The surface this nanobody covers is almost entirely helical, with exposed isoleucines and tyrosines lying alongside histidines and charged side chains. It belongs to an Hpt domain-containing protein from an unclassified Flavobacterium.

Target sequence: MEQPNLTYIDQICGDDSECKQKMITIIKKELPLEILAYNKSMEAHNYKNAAEHVHKLKHKIIIFGLEKEYHITHEYENELLNGIIKSANEFENILQLIQHFVKGL

Starting nanobody: QVQLVESGGGLVQSGDSLRLSCTASGRSIRFMFVGWYRQAPGKRRELVADITISDSTNYADSVKGRFTISRDNTKDTVYLQMNSLKPEDTAVYYCNAFDLRSLGEYWGKGTQVTVSS

Co-folded model of the target and the binder:
């Protein structure tokens, strides 16, 4: 599994540390809420709704430079739309990885 | 407001080539993750190709070796060069952009590609 990084955020913000901190602060607030919504949808077996949350979460995955994991997440979104949860554990491991990374920022 | 306009679709014969363009207005594509999707009648929209802000590319297995995605940031345009077209490539092709600065996602209205045998 690739390691999360700030390469894209650095390209966007350049040398502007305030830009970088604002983006990180927003992500720190939003990520737990998006994960909670995903988990609630999965607990309810509402896989169409879970797929909507996975769609939003894949954009957080790519912003941390996880390109391979973005494509894994896209395939999981498609699985959920078909009522399939084969990749759920792999996706949830990706979520743990980005949560751990964000906590250390 | 960001708008994506696709062009270059049409009716062609099997074996022909087409080049699709997706031009963004309202904001530069420099910091956008851009992809081409397609949807055939009765099927789910599927990813065809995407390109990162570092120009790293990815392709669906069904199009590898035949399609090439590229970007020109000076024209705010992403291209899909489609070679050796097959009837199974018949679909509406949609441009999708995710702007990493605003966290906004945008879709074009699509362009029809029809490949006759």
């Amino acid at each position: 599994m690739e390691q999360p990084n700030l390469t894209y955020i650095d390209q966007i913000c350049g040398d502007d540390s305030e830009c970088k901190q604002k983006m990180i602060t927003i992500i720190k607030k939003e990520l737990p809420l998006e994960i909670l919504a995903y988990n609630k949808s999965m607990e309810a077996h509402n896989y169409k709704n879970a797929a909507e949350h996975v769609h939003k979460l894949k954009h957080k995955i790519i912003i941390f430079g996880l390109e391979k994991e973005y494509h894994i997440t896209h395939e999981y979104e498609n699985e959920l739309l078909n009522g399939i949860i084969k990749s759920a554990n792999e996706f949830e491991n990706i979520l743990q990885l980005i949560q751990h990374f964000v906590k250390g920022l | 407001q960001v708008q994506l306009v696709e062009s270059g679709g049409g009716l062609v014969q099997s074996g022909d080539s087409l080049r699709l363009s997706c031009t963004a207005s309202g904001r530069s594509i420099r910091f956008m993750f851009v992809g081409w999707y397609r949807q055939a009648p009765g099927k789910r929209r599927e990813l065809v190709a995407d390109i990162t802000i570092s120009d790293s590319t990815n392709y669906a297995d069904s199009v590898k070796g035949r399609f090439t995605i590229s970007r020109d940031n000076t024209k705010d345009t992403v291209y899909l060069q489609m070679n050796s077209l097959k009837p199974e490539d018949t679909a509406v092709y949609y441009c999708n952009a995710f702007d990493l600065r605003s966290l906004g996602e945008y879709w074009g209205k699509g362009t029809q590609v029809t490949v006759s045998s």

Every structure and every claim about binding here comes from computation, not measurement. Residues are numbered sequentially along each chain, not by an antibody scheme. Each variant is built on, and compared with, the best design so far, called the template.

## Positions 33 and 100

The binder's Phe33 (CDR1) rests on the target's Ile62 and Tyr70, and its Leu100 (CDR3) on the target's Tyr8 and Ile63. What do F33W and L100V do together?

Result: Predicted affinity is much lower. The complex cannot be modelled reliably, so contacts offer no explanation.

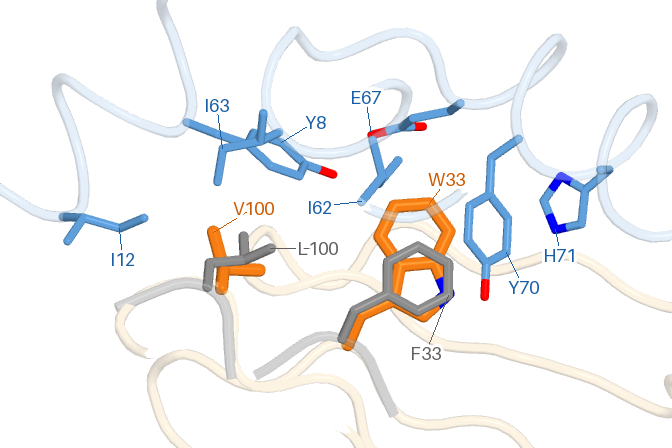
F33W and L100V near the target's Tyr8, Ile62, Ile63 and Tyr70, with old side chains gray, new ones orange and target residues blue. Dashes in these pictures mark polar contacts in a single prediction; the description keeps to bonds found in a majority of the models.

## Positions 53 and 105

Ile53 (CDR2) touches the target's Tyr8, while Glu105 (CDR3) hydrogen-bonds to its His55 and leans on its His59. How does I53S with E105Y fare?

Result: The pair is predicted to diminish binding sharply. No trustworthy pose emerges, leaving the cause open.

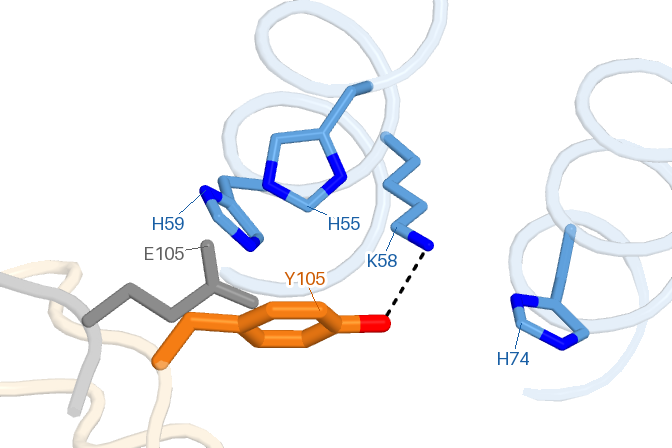
E105Y beside the target's His55 and His59.

## Histidine at 33

What if F33H alone changes the ring lying against the target's Ile62 and Tyr70?

Result: This is predicted to be beneficial, and the variant becomes the template. His33 keeps both contacts, and the binder's Thr52 gains a hydrogen bond to the target's Glu67. A smaller, more polar ring may let the neighboring loop settle better.

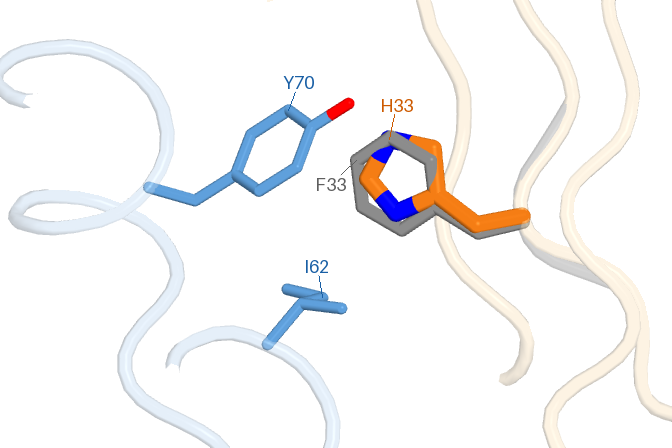
F33H with the target's Ile62 and Tyr70.

## Positions 56 and 58

In CDR2, Ser56 hydrogen-bonds to the target's Glu67, and Asn58 to its His71. What comes of S56R with N58Y?

Result: Predicted affinity is much higher, and both substitutions join the template. Arg56 forms a salt bridge with Glu67 and Tyr58 lies against His71, though the hydrogen bonds from binder positions 52 and 58 disappear. Charge complementarity and a broad aromatic face could each contribute.

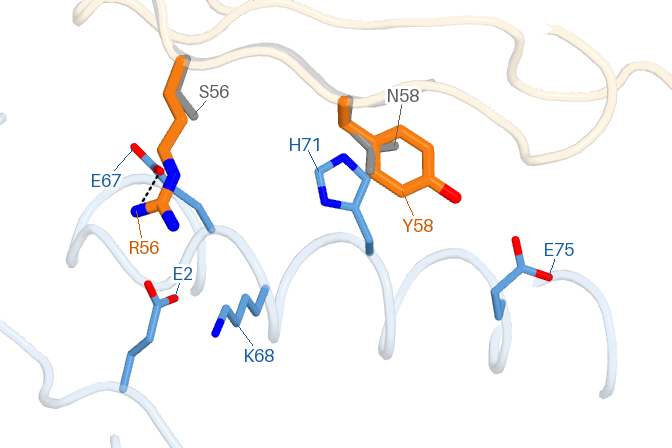
S56R and N58Y with the target's Glu67 and His71.

## Glutamine at 50

Asp50 (CDR2) sits against the target's His71 and hydrogen-bonds to it. What is the effect of D50Q?

Result: It is predicted to be strongly deleterious. Gln50 only grazes the target's Tyr70 and His71, and the binder's His33 exchanges its Tyr70 contact for the target's Tyr8. The short carboxylate probably suits His71 better than a longer, neutral amide.

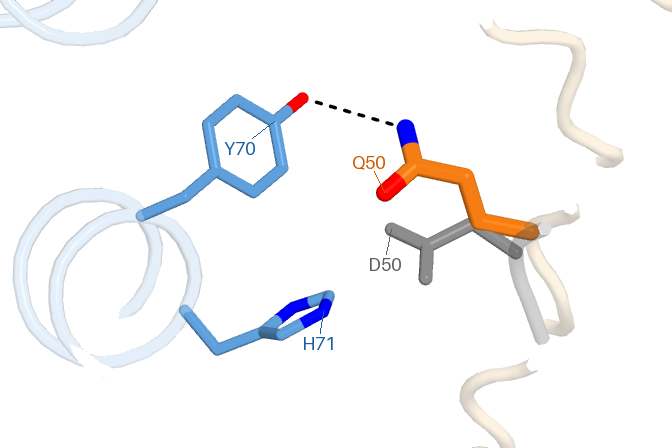
D50Q beside the target's Tyr70 and His71.

## Positions 53 and 58

Ile53 contacts the target's Tyr8, and Tyr58 its His71. How do I53L and Y58A compare?

Result: Predicted affinity falls steeply, although both new residues keep their partners and the binder's Thr52 regains its bond to the target's Glu67. Alanine offers much less surface than tyrosine, a plausible cause that this variant cannot isolate.

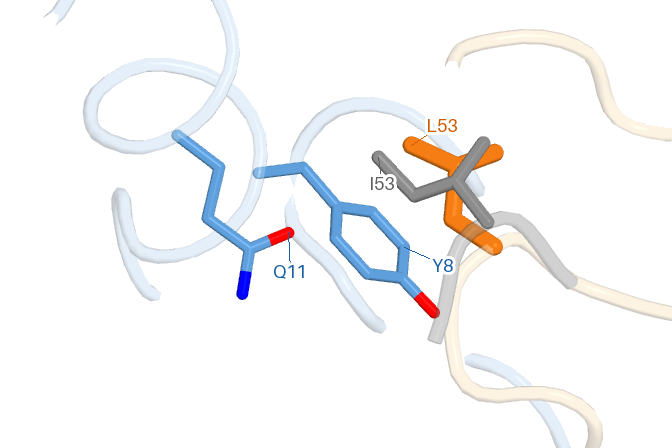
I53L near the target's Tyr8 and Gln11.

## Positions 50 and 98

Asp50 bonds to the target's His71, and Phe98 (CDR3) nestles against its His59, Ile62 and Ile63. What happens when D50E and F98W enlarge both?

Result: Together they are predicted to diminish binding greatly, and the nanobody shifts. Glu50 trades His71 for a salt bridge to the target's Lys58 and hydrogen bonds to its Tyr70 and His74. Trp98 retains only His59, and the binder's Leu103 leaves Ile63. The new polar bonds apparently cannot compensate for what is lost.

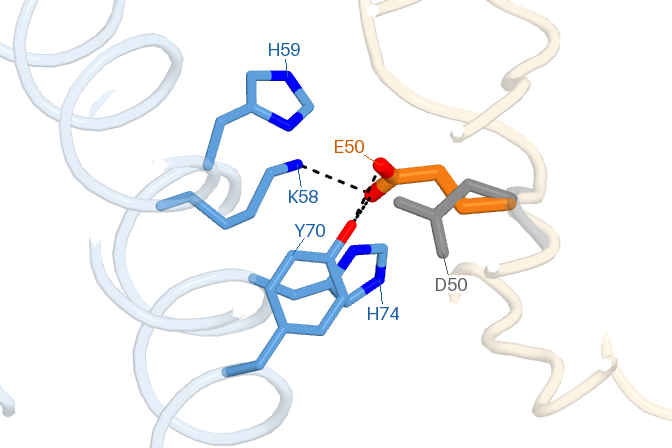
D50E with the target's Lys58, Tyr70 and His74, the old binder laid onto the new pose.

## Glycine at 54

Ser54 (CDR2) just brushes the target's Tyr8 and Gln11. Does S54G matter?

Result: Yes, predicted affinity is far lower. Gly54 still skims Tyr8, so the contacts explain little. Glycine may make the loop too flexible.

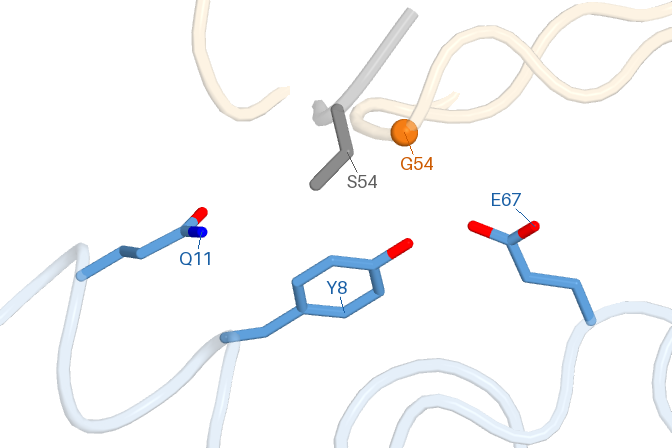
S54G near the target's Tyr8 and Gln11.

## Positions 52 and 103

Thr52 (CDR2) lies against the target's Glu67, and Leu103 (CDR3) against its Ile63. What do T52S and L103M bring?

Result: They are predicted to boost binding, and both are carried forward. Ser52 hydrogen-bonds to Glu67, while Met103 keeps Ile63 and reaches the target's Ile26 and Ile27. The binder's Ser54 now bonds to the target's Tyr8, though Leu100 loses touch with the target's Ile12. Flexible methionine seems suited to this greasy patch, but either substitution could be responsible.

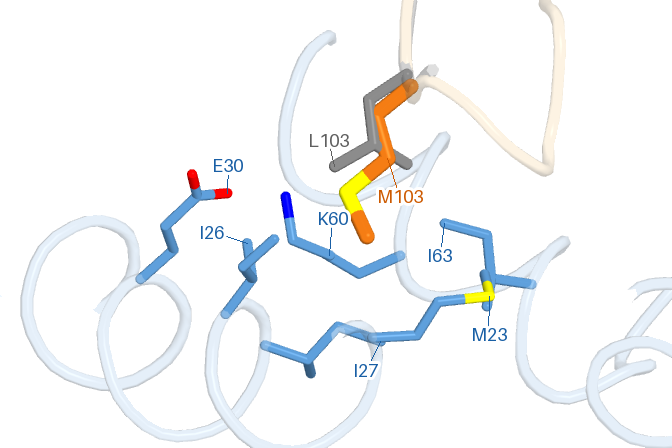
L103M with the target's Ile26, Ile27 and Ile63.

## Leucine at 53

What does I53L do alone, where Ile53 meets the target's Tyr8?

Result: It is predicted to be neutral, so the template keeps isoleucine. Leu53 also rests on Tyr8, and the binder's Ser52 gains a hydrogen bond to that residue. This points to Y58A as the source of the earlier loss, although the template has since changed.

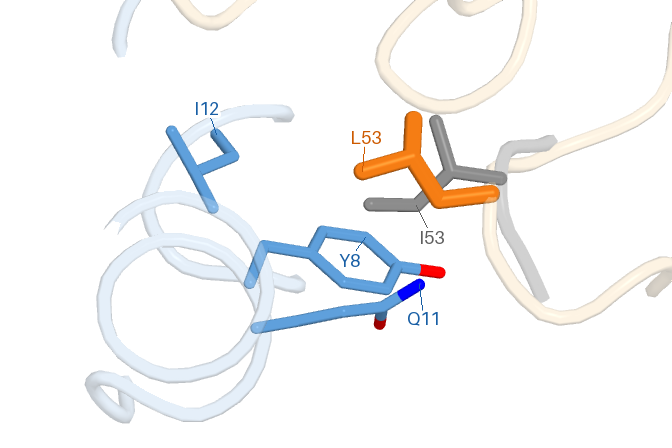
I53L beside the target's Tyr8, Gln11 and Ile12.

## Aspartate at 56, leucine at 58

In this template, Arg56 forms salt bridges with the target's Glu2 and Glu67, and Tyr58 covers its His71. What follows from R56D with Y58L?

Result: The combination is predicted to be highly deleterious. Asp56 puts a negative charge next to Glu67, and Leu58 meets His71 without an aromatic ring. Repulsion is a likely factor, but the two effects are not separated.

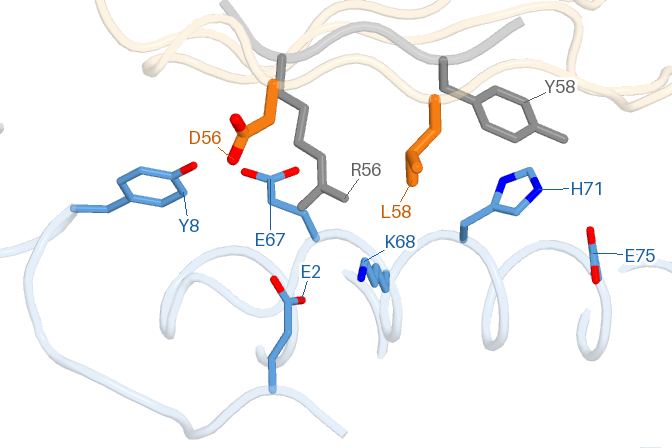
R56D and Y58L with the target's Glu2, Glu67 and His71.

## Leucines at 33 and 50

His33 touches the target's Ile62 and Tyr70, and Asp50 bonds to its His71. How do the hydrophobic substitutions H33L and D50L fare?

Result: Predicted affinity is much lower. Leu33 preserves both contacts, but Leu50 reaches only Tyr70, and the binder's Ser54 disengages from the target's Tyr8. Losing the His71 bond may again be part of the cost.

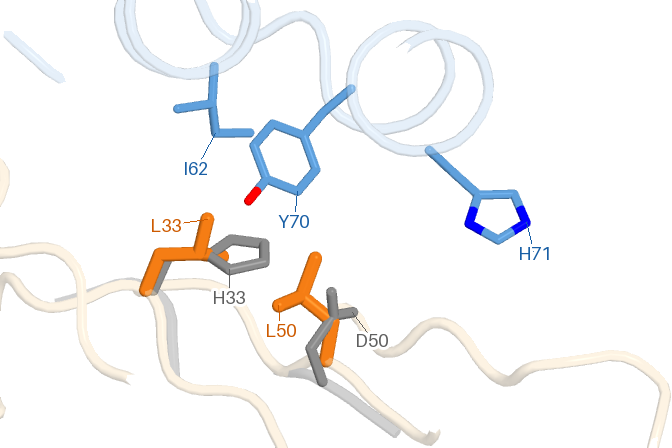
H33L and D50L with the target's Ile62, Tyr70 and His71.

## Aspartate at 105

Glu105 bonds to the target's His55 and lies along its His59. What does shortening it with E105D do?

Result: Binding is predicted to diminish markedly. Asp105 keeps both interactions, and only small gains and losses appear elsewhere, so the contacts do not account for the drop.

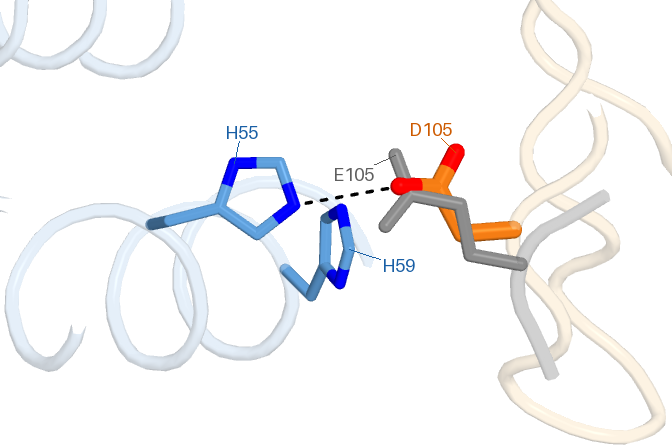
E105D with the target's His55 and His59.

## Tyrosine at 98

Phe98 sits against the target's His59, Ile62 and Ile63. What changes when F98Y adds a hydroxyl?

Result: Predicted affinity is about the same, and Phe98 stays. Tyr98 keeps the same partners, and the binder's Met103 also touches the target's Met23. The shared six-membered ring probably does the work.

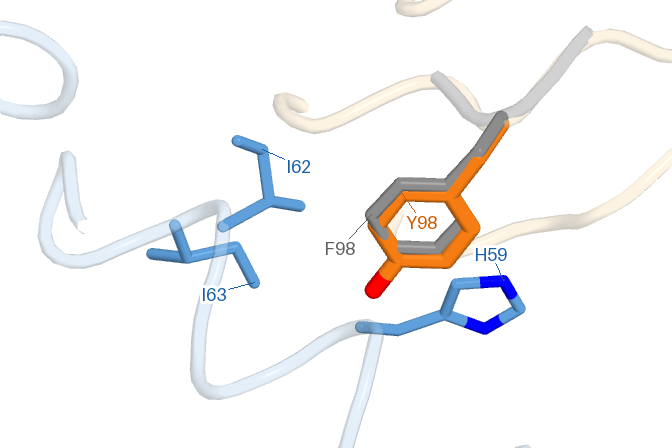
F98Y with the target's His59, Ile62 and Ile63.

## Positions 52 and 58

Ser52 hydrogen-bonds to the target's Glu67, and Tyr58 rests on its His71. What about S52H with Y58R?

Result: This variant is predicted to be severely deleterious. Its placement on the target is too uncertain to reveal why.

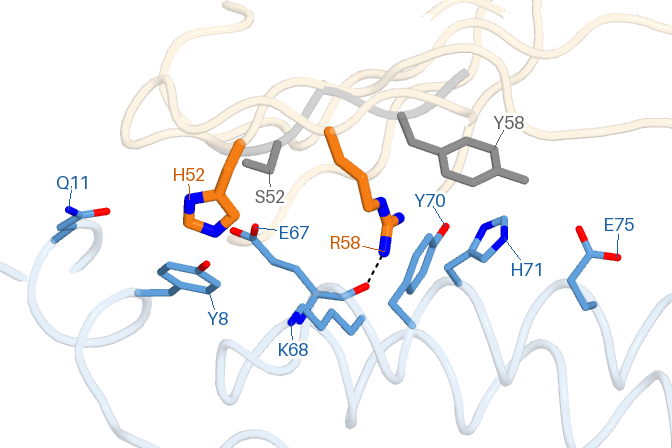
S52H and Y58R near the target's Glu67 and His71.

## Lysine at 56

Arg56 pairs with the target's Glu2 and Glu67. How does R56K, which keeps the charge, compare?

Result: The substitution is predicted to be neutral, and arginine is retained. Lys56 lies against Glu67 without either salt bridge, suggesting that a long, positive side chain matters more than exact pairing.

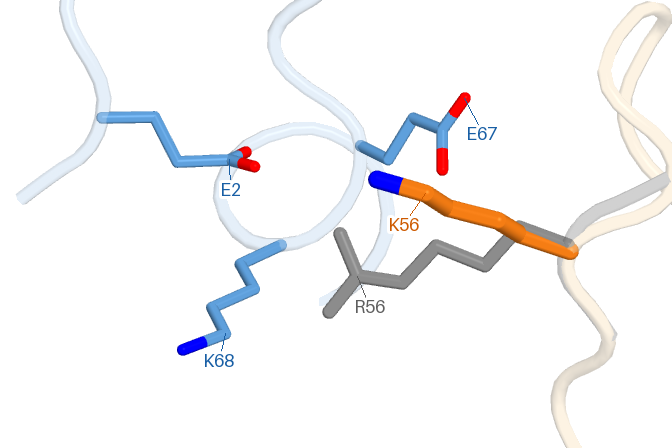
R56K with the target's Glu2 and Glu67.

## Glutamine at 50, tyrosine at 98

Asp50 bonds to the target's His71, and Phe98 contacts its His59, Ile62 and Ile63. What happens when D50Q and F98Y are combined?

Result: Predicted affinity is lower. Tyr98 keeps its partners, while Gln50 touches His71 but hydrogen-bonds to the target's Tyr70 instead. Since F98Y alone is predicted to be neutral, D50Q is the probable cause.

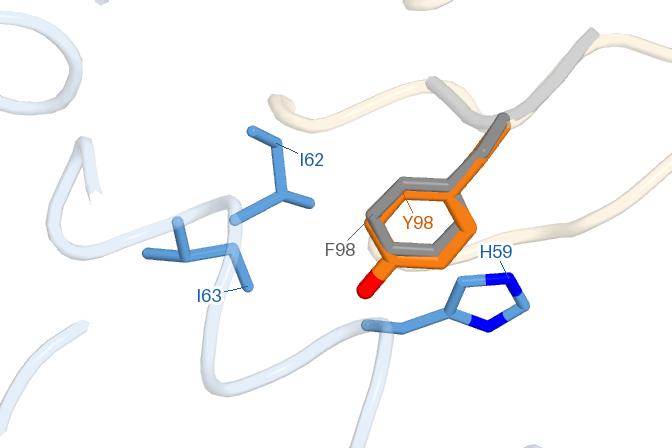
F98Y beside the target's His59, Ile62 and Ile63.

## What this target wants

The best design carries F33H, T52S, S56R, N58Y and L103M. Its interface is modelled with confidence, and its predicted affinity is much higher than the starting nanobody's.

Best design: QVQLVESGGGLVQSGDSLRLSCTASGRSIRFMHVGWYRQAPGKRRELVADISISDRTYYADSVKGRFTISRDNTKDTVYLQMNSLKPEDTAVYYCNAFDLRSMGEYWGKGTQVTVSS

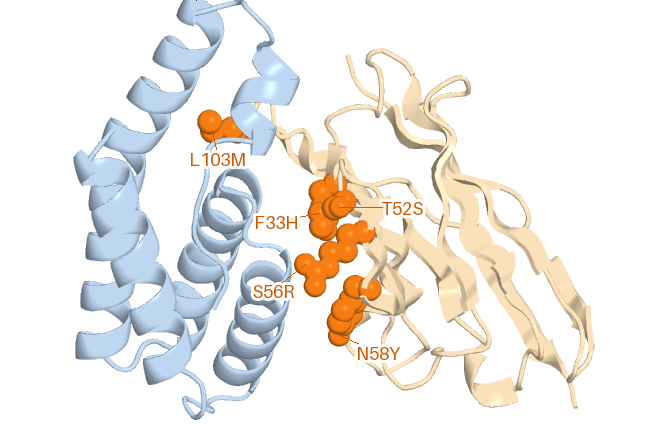
The whole complex, with the target pale blue, the binder pale orange and the side chains that differ from the start as orange spheres.

On the target's hydrophobic surface, the predictions favor binder residues that fit without excess bulk: histidine at 33 against Ile62 and Tyr70, phenylalanine or tyrosine at 98 against His59, Ile62 and Ile63, and isoleucine or leucine at 53 against Tyr8. Methionine at 103, favored together with serine at 52, extends this packing to the target's Ile26 and Ile27.

At the polar sites, they favor aspartate at binder position 50 and tyrosine at 58 for the target's His71, arginine or lysine at 56 for its Glu67, and glutamate at 105 for its His55. The binder's Phe31, Tyr37, Arg44, Leu47 and Arg101 also make contact but are untested.

The predictions argue against replacing the binder's Asp50, shortening its Glu105 or putting glycine at 54. Tryptophan at 33 or 98, a negative charge at 56 and loss of the ring at 58 also look unfavorable, though each appears only alongside another substitution.